The target is a TfoX N-terminal domain-containing protein from Catenulispora, possibly a single domain of it.

Target sequence: MSATQERFAELVARYLGVEGVTCPGTEPGARGFGRGGLKVNGKLFAMVSQDRLVLKLPSERVDQLSADGAGDRFDPRKNGVEMREWLVVDPDSDVDWERLAEEARVFVGAGGK

Starting antibody Fv, numbered sequentially along each chain: VH: DVQLQESGPSLVKPSQTLSLTCSVTGDSITSLGWSWIRKFPGNRLEYMGYVYYNGRAYYNPSLKSRISITRDTSKNQYYLDLNSVTTEDTATYYCANNLLDYWGQGTLVTVSA VL: DIVLTQSPATLSVTPGNSVSLSCRASQSVYSALHWYQQKSHESPRLLIKYVSMLDSGIPSRFSGSGSGTDFTLSINSVETEDFGMYFCQQTTRKTTTFGGGTKLEIK

Backbone model:
């Protein structure tokens, strides 16, 4: 298991038993995008893709974090078509995975209001 | 139930190193991030830094040349060392988890000749 | 650093009345703004995270609002246990910062 997967597993442990949060491996039929990810009210907010943490955040927040060197906009097909509300976290950056993941959970959870 | 308790000297002389211990119960320090915060006379709070689950640390740039945050996983403790203290380092020191939703009770450290 | 300015510095209120506390940020903190209470001789206690989400066990008389640079903590029908210091905190940057606090005291 990669260092990223180990760190993500620790993050998942933070959310065990949290109301509205579904942890990886508990949903039948999950394939492709969002497989093995954290969901709040059925909506993906955190996952590992291509051995990087990927978080759903407001597009302006993703742009700020990218400009600060914390990561890049998510381009899952590596073809220049970026998902504006998804940040790929740089594993060498000093960003706090716990704080960013919680920010993502709140953003995604609030979207259903 | 996570509980945190600060311990260490209440009086330190100028130019010495302030060394504090945070003892954590109810969770392993290898599974989360752990922080130090201080509150100055006059109610100003300052975030000092944290140590990650893997032992890597982040420090507030205002303290970076003087601060070290380390851990001992066998004792479930993490530590603050602040070098070359002056009377301006007099404060109540708190340990807390990285999301700052669990705090120790705080320990007053006075820096005085 | 992102500066958080809280006003008023002191707010006197008769129990049963409602109050609002202000926190203004020097630049946008988006929704990464949190509120803490600290009573005398106690550690800080998280009240509200991400502007408006009450932490577990916090009474519903507390609420939060705002976005960007301008945020408000509201307390409906202040109770005697609510007196103390209130701090806002931002977590948009690696170095998190706190506001200078508002003291809520009995009128």
């Amino acid at each position: 298991m990669s260092a990223t997967q180990e760190r993500f597993a620790e993050l998942v442990a933070r959310y065990l038993g949290v109301e509205g949060v579904t942890c990886p491996g508990t949903e039948p039929g999950a394939r492709g995008f969002g497989r093995g990810g954290l969901k709040v009210n059925g909506k993906l907010f955190a996952m590992v893709s291509q051995d990087r943490l990927v978080l759903k955040l407001p597009s302006e927040r993703v742009d700020q974090l990218s400009a600060d060197g914390a990561g890049d906009r998510f381009d899952p097909r590596k073809n220049g078509v970026e998902m504006r509300e998804w940040l790929v976290v740089d594993p060498d950056s000093d960003v706090d995975w716990e704080r960013l993941a919680e920010e993502a959970r709140v953003f995604v959870g609030a979207g259903g209001k | 139930d996570v509980q945190l308790q600060e311990s260490g000297p209440s009086l330190v002389k100028p130019s010495q190193t302030l060394s504090l211990t945070c003892s954590v119960t109810g969770d392993s320090i290898t599974s989360l991030g752990w922080s130090w915060i201080r509150k100055f006379p006059g109610n100003r709070l300052e975030y000092m830094g944290y140590v990650y689950y893997n032992g890597r640390a982040y420090y507030n740039p205002s303290l970076k040349s003087r601060i070290s945050i380390t851990r001992d996983t066998s004792k479930n403790q993490y530590y603050l060392d602040l070098n070359s203290v002056t009377t301006e380092d007099t404060a109540t020191y708190y340990c807390a988890n990285n999301l700052l939703d669990y705090w120790g009770q705080g320990t007053l450290v006075t820096v005085s000749a | 650093d992102i500066v958080l300015t809280q006003s008023p510095a002191t707010l006197s209120v008769t129990p049963g009345n409602s109050v609002s506390l202000s926190c203004r940020a020097s630049q946008s903190v988006y929704s990464a703004l949190h509120w803490y209470q600290q009573k005398s001789h106690e550690s800080p206690r998280l009240l509200i995270k991400y502007v408006s989400m009450l932490d577990s066990g916090i009474p519903s008389r507390f609420s939060g609002s705002g976005s960007g640079t301008d945020f408000t903590l509201s307390i409906n029908s202040v109770e005697t246990e609510d007196f103390g210091m209130y701090f806002c905190q931002q977590t948009t940057r690696k170095t998190t910062t706190f506001g200078g606090g508002t003291k809520l005291e009995i009128k």

All structures and outcomes here are computed predictions, not measurements of binding.

Round 1. Claim: the heavy L32G + light A32P variant and the starting design are predicted to bind about equally. True or false?

Result: False; the variant is predicted to bind far better and becomes the current lead. In CDR-H1, glycine gives up most of leucine's packing against target Glu98. In CDR-L1, proline packs against target Arg61, where alanine had no steady contact. Heavy Tyr52 also moves its hydrogen bond from the target's Val95 backbone to Asp96. Less bulk in one loop and more rigidity in the other may improve the fit, but their contributions cannot be separated.

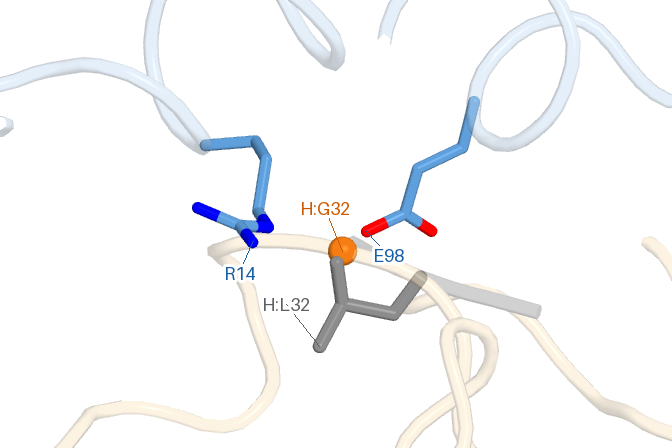
Heavy L32G near target Arg14 and Glu98, with the old side chain gray, the new one orange and target residues blue. These views use one predicted model apiece and draw its polar contacts as dashes; only those that persist from model to model count as bonds in the text.

Round 2. Does heavy G33H + light V29Y reduce predicted binding?

Result: Yes, greatly, so the lead stays. Heavy Gly33 made a backbone hydrogen bond to target Glu98; histidine bonds to Asp96 instead. Light Tyr29 packs against target Gln64, which valine only grazed. Meanwhile, heavy Tyr52 and Leu99 lose their holds on target Asp96 and Glu98, suggesting that added bulk displaces useful contacts.

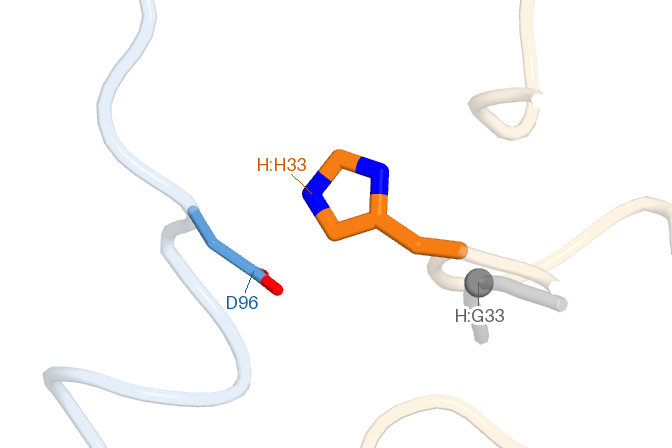
Heavy G33H beside target Asp96, with the old binder laid onto the new pose.

Round 3. Is light Y30K + S31I predicted to be a poorer binder than the current lead?

Result: Yes, far poorer, and it is dropped. In CDR-L1, Tyr30 lay against target Arg61 and Gln64, while Ser31 hydrogen-bonded to target Glu103. The variant cannot be placed reliably, but losing the ring or the hydroxyl could plausibly explain the decline.

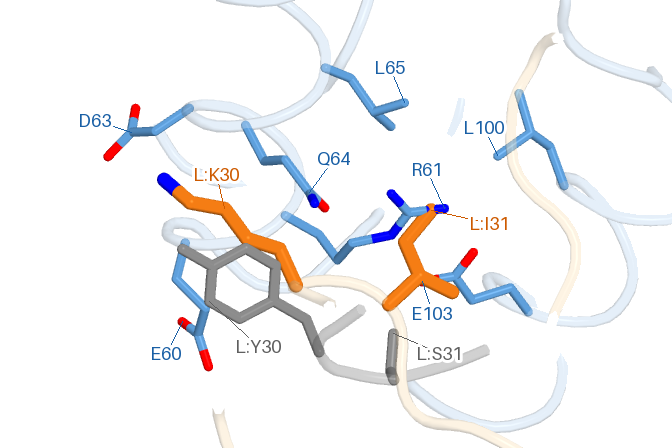
Light Y30K + S31I laid onto the earlier pose, near target Arg61, Gln64 and Glu103.

Round 4. Claim: heavy Y58K + light K94R leaves predicted binding about equal to the lead's. True or false?

Result: True, and the lead is retained. Heavy position 58 only brushes target Asp94 with either residue. In CDR-L3, Lys94 contacted target Asp94, Val95 and Arg99, whereas arginine merely grazes Asp94. New packing elsewhere, including heavy Tyr53 against target Arg7, may compensate.

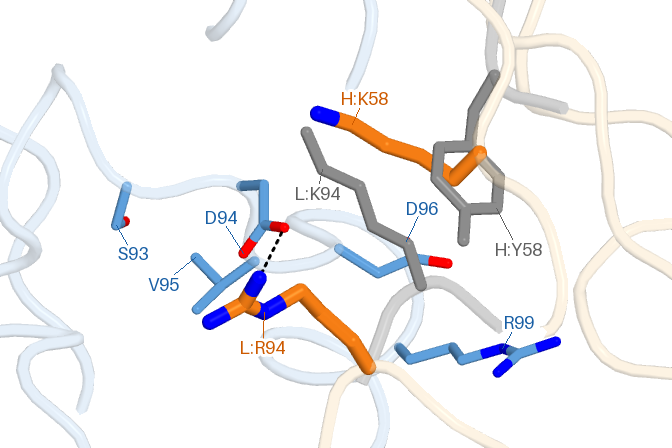
Light K94R and heavy Y58K around target Asp94, Val95, Asp96 and Arg99.

Round 5. Does light P32L reduce predicted binding?

Result: Yes, sharply, so proline stays. Leucine still packs against target Arg61 and also reaches Glu103. However, neighboring light Ser28 and Ser31 lose their hydrogen bonds to target Gln64 and Glu103. The compact, rigid proline probably helps position this loop.

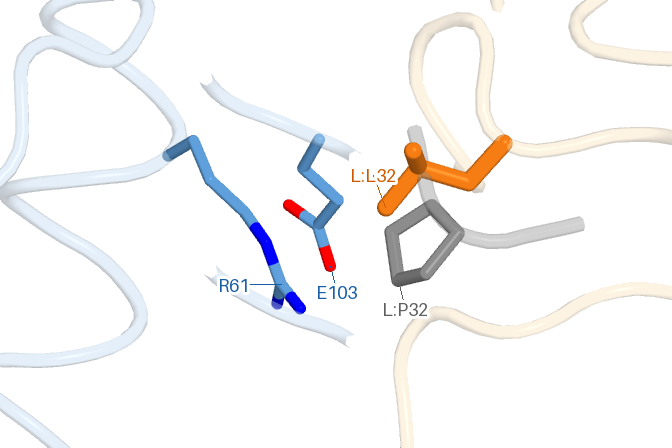
Light P32L beside target Arg61 and Glu103.

Round 6. Is heavy Y53K predicted to be a poorer binder than the lead?

Result: No, an equivalent one, and it is not adopted. Both side chains at this CDR-H2 position pack against target Glu10. Lysine forms no salt bridge despite its complementary charge, and the ring appears dispensable.

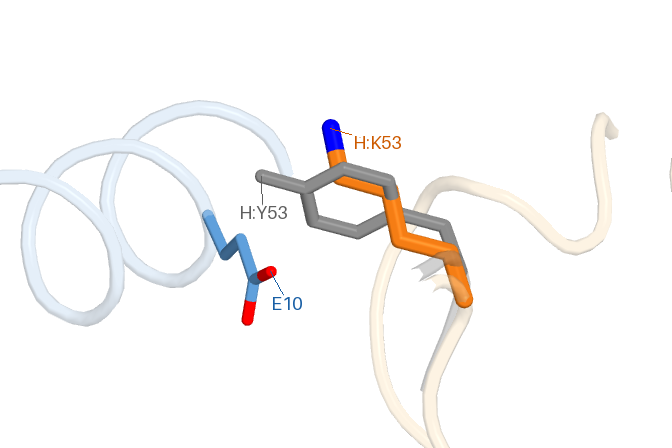
Heavy Y53K beside target Glu10.

Round 7. Claim: heavy N98Y + light V29H is predicted to bind about as well as the lead. True or false?

Result: False; predicted binding is far worse, and both changes are discarded. Heavy Asn98 in CDR-H3 hydrogen-bonded to target Asp96 and Arg99, while light Val29 scarcely met target Gln64. No dependable pose emerges. A large ring may be unable to reproduce the small amide's bonds, though histidine could also contribute.

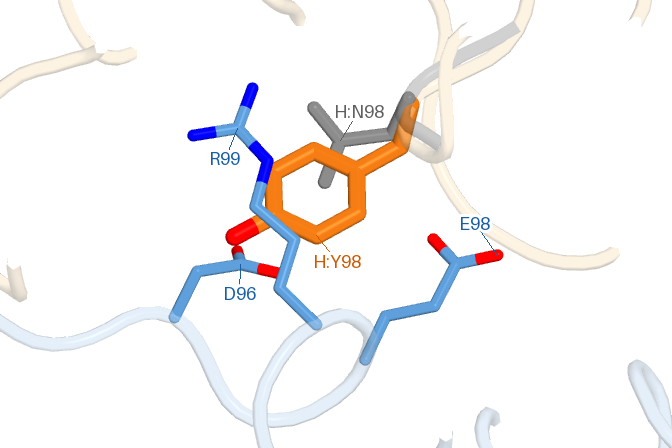
Heavy N98Y laid onto the earlier pose, near target Asp96, Glu98 and Arg99.

Round 8. Does heavy S31D + N98K reduce predicted binding?

Result: Yes, severely; the lead stands. Heavy Ser31 only skimmed target Ala13 and Arg14, so the clearer sacrifice is heavy Asn98. Lysine might suit target Asp96, but it cannot accept hydrogen bonds and could repel target Arg99. The pose is too uncertain to confirm this.

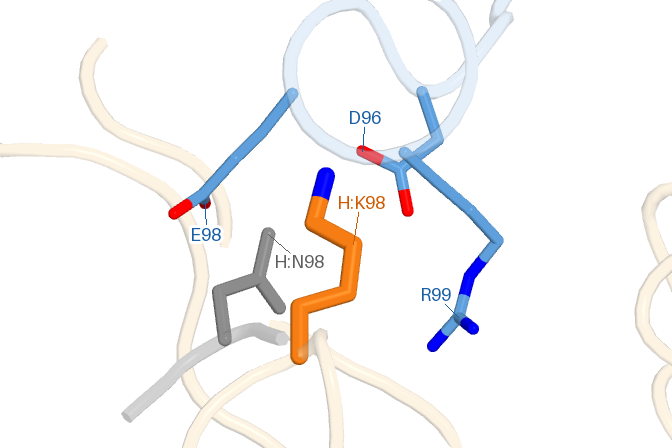
Heavy N98K near target Asp96, Glu98 and Arg99.

Round 9. Is heavy N98Q + light K49R predicted to be a poorer binder than the lead?

Result: Yes, much poorer, and it is set aside. Glutamine keeps the bond to target Asp96 and packs against Glu98, but loses the bonds to Arg99. In the light framework, Arg49 loses lysine's salt bridge to target Glu102 while remaining near the like-charged Arg105. Both changes preserve chemical character, so side-chain length and shape probably matter at one or both sites.

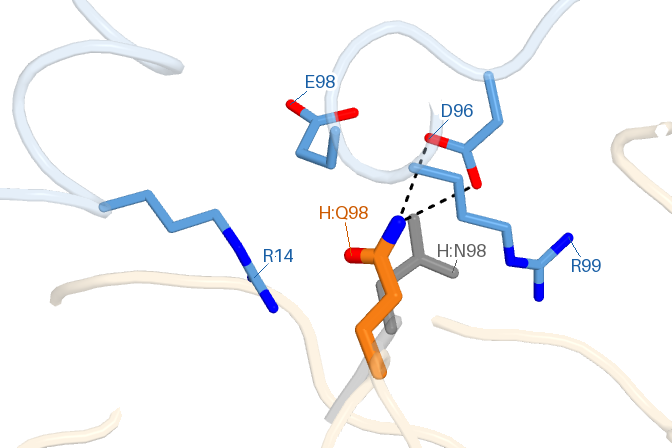
Heavy N98Q with target Arg14, Asp96, Glu98 and Arg99.

Round 10. Claim: heavy S35T + light S28K and the lead are predicted to bind about equally. True or false?

Result: False; the variant's predicted binding is far worse, so both serines stay. Heavy Ser35 lightly touched target Arg99, and light Ser28 bonded to target Gln64 through its backbone. The variant has no reliable pose, and these contacts do not explain the loss.

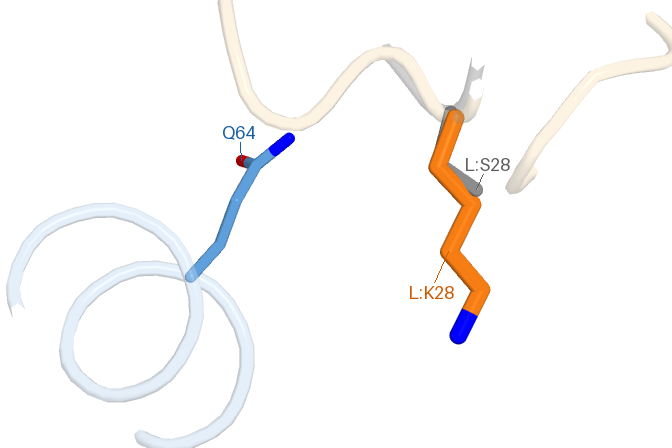
Light S28K laid onto the earlier pose, beside target Gln64.

Round 11. Does heavy T30K + S31R reduce predicted binding?

Result: No, it holds, and the lead is unchanged. In CDR-H1, Lys30 just reaches target Glu10, where threonine had no steady contact. Arg31 brings positive charge near target Arg14, which serine only grazed. This edge seems tolerant of long, charged side chains.

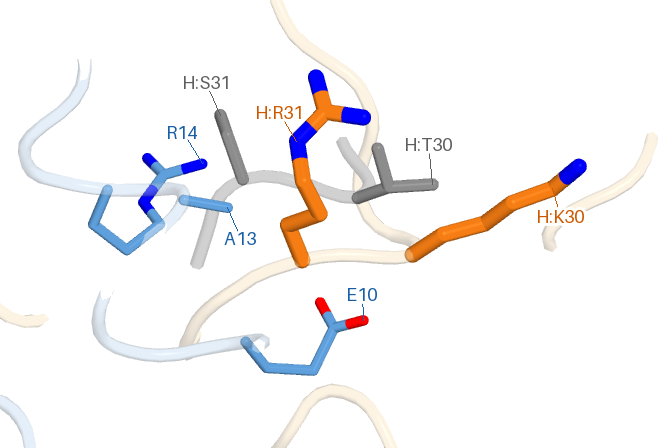
Heavy T30K + S31R near target Glu10, Ala13 and Arg14.

Round 12. Is light T92V predicted to be a poorer binder than the lead?

Result: No, a better one, and it becomes the current lead. In CDR-L3, threonine made only glancing contact with target Arg61 and Val95; valine forms a backbone hydrogen bond to Arg61. Swapping a hydroxyl for a methyl may help the loop settle, although heavy Tyr52 and Asn98 each lose a bond, to target Asp96 and Arg99 respectively.

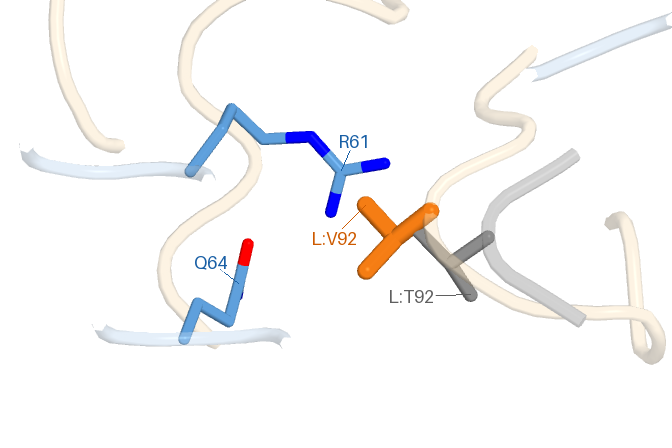
Light T92V near target Arg61 and Gln64.

Round 13. Claim: heavy Y52W and the lead are predicted to bind about equally. True or false?

Result: True, so tyrosine remains. In CDR-H2, tryptophan packs against target Asp96 and Glu98, which tyrosine now only brushes. Heavy Gly33 loses its backbone bond to target Glu98, perhaps cancelling the benefit of the larger ring.

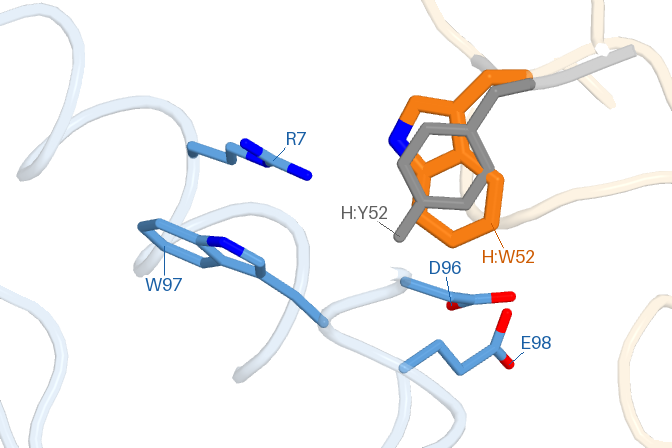
Heavy Y52W among target Arg7, Asp96, Trp97 and Glu98.

Round 14. Does light M53T reduce predicted binding?

Result: No, it holds, and the lead keeps methionine. Both residues at this CDR-L2 position pack against target Val106, suggesting that a short side chain supplies enough nonpolar surface.

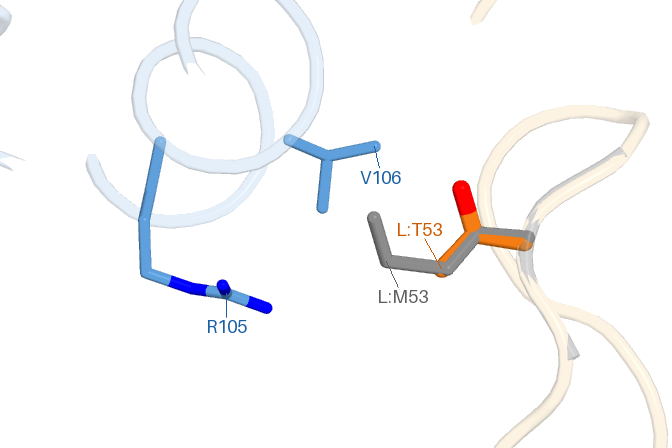
Light M53T near target Arg105 and Val106.

Round 15. Is heavy R56K + light K94R predicted to be a poorer binder than the lead?

Result: No, a better one, and both changes are kept. In CDR-H2, Arg56 sat near the like-charged target Arg7; lysine instead forms a salt bridge with target Asp94. Light Lys94 packed against target Asp94 and Val95 and bonded to the Asp94 backbone. Arginine adds salt bridges to both Asp94 and Asp96, despite approaching Arg7. Heavy Tyr50 and Tyr52 also gain bonds to target Asp96, while light Val92 loses its bond to Arg61. Charge pairing with this acidic loop probably helps, but K94R brought no gain in round 4's combination, so neither change earns sole credit.

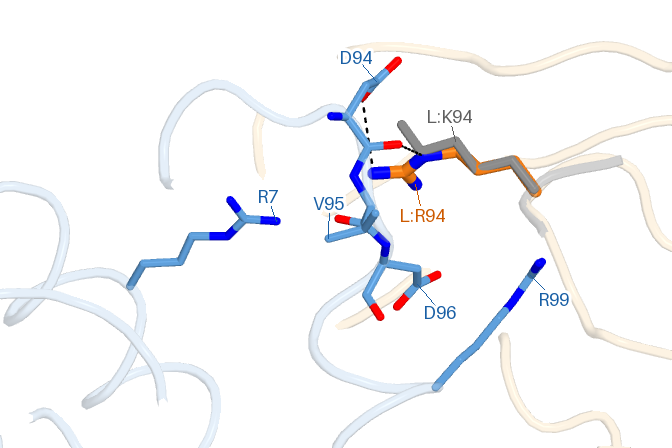
Light K94R with target Arg7, Asp94, Val95, Asp96 and Arg99.

The best design overall carries heavy L32G + R56K and light A32P + T92V + K94R. It has a confidently modelled interface and is predicted to bind far better than the starting design.

Final sequence: VH: DVQLQESGPSLVKPSQTLSLTCSVTGDSITSGGWSWIRKFPGNRLEYMGYVYYNGKAYYNPSLKSRISITRDTSKNQYYLDLNSVTTEDTATYYCANNLLDYWGQGTLVTVSA VL: DIVLTQSPATLSVTPGNSVSLSCRASQSVYSPLHWYQQKSHESPRLLIKYVSMLDSGIPSRFSGSGSGTDFTLSINSVETEDFGMYFCQQTVRRTTTFGGGTKLEIK

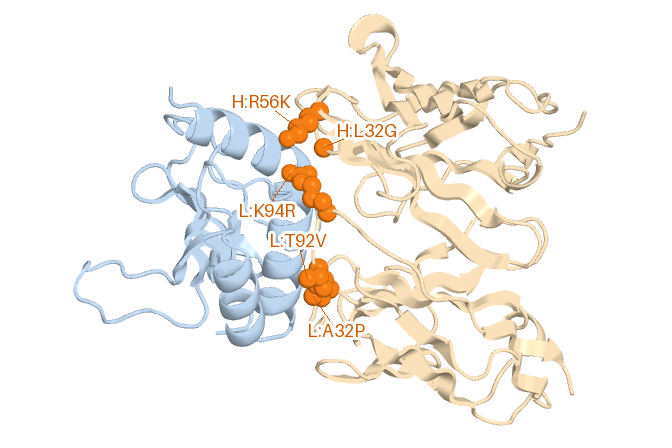
The final complex, with the target pale blue, the binder pale orange and side chains that differ from the start as orange spheres.

The predictions favor a binder that surrounds target Asp94 through Arg99 with well-placed polar groups. Heavy Lys56 and light Arg94 supply positive charge to the acidic loop, heavy Tyr50 and Tyr52 offer hydroxyls, and heavy Asn98 provides a short amide. Small residues at heavy 32 and 33 appear to suit the approach to target Glu98.

Against the target's helices, the favored arrangement has light Tyr30 and compact Pro32 packing on Arg61, with nonpolar light Val92 nearby. Light Ser31 hydrogen-bonds to target Glu103, and light Lys49 pairs with target Glu102. Heavy 30, 31 and 53 and light 53 appear more permissive.

The predictions argue against leucine at light 32 and, less certainly because the changes came in pairs, against enlarging heavy Gly33 or Asn98 or replacing light Tyr30 and Ser31. Bulk that displaces existing hydrogen bonds tends to bring no predicted gain, and added charge seems useful only where it can reach a partner.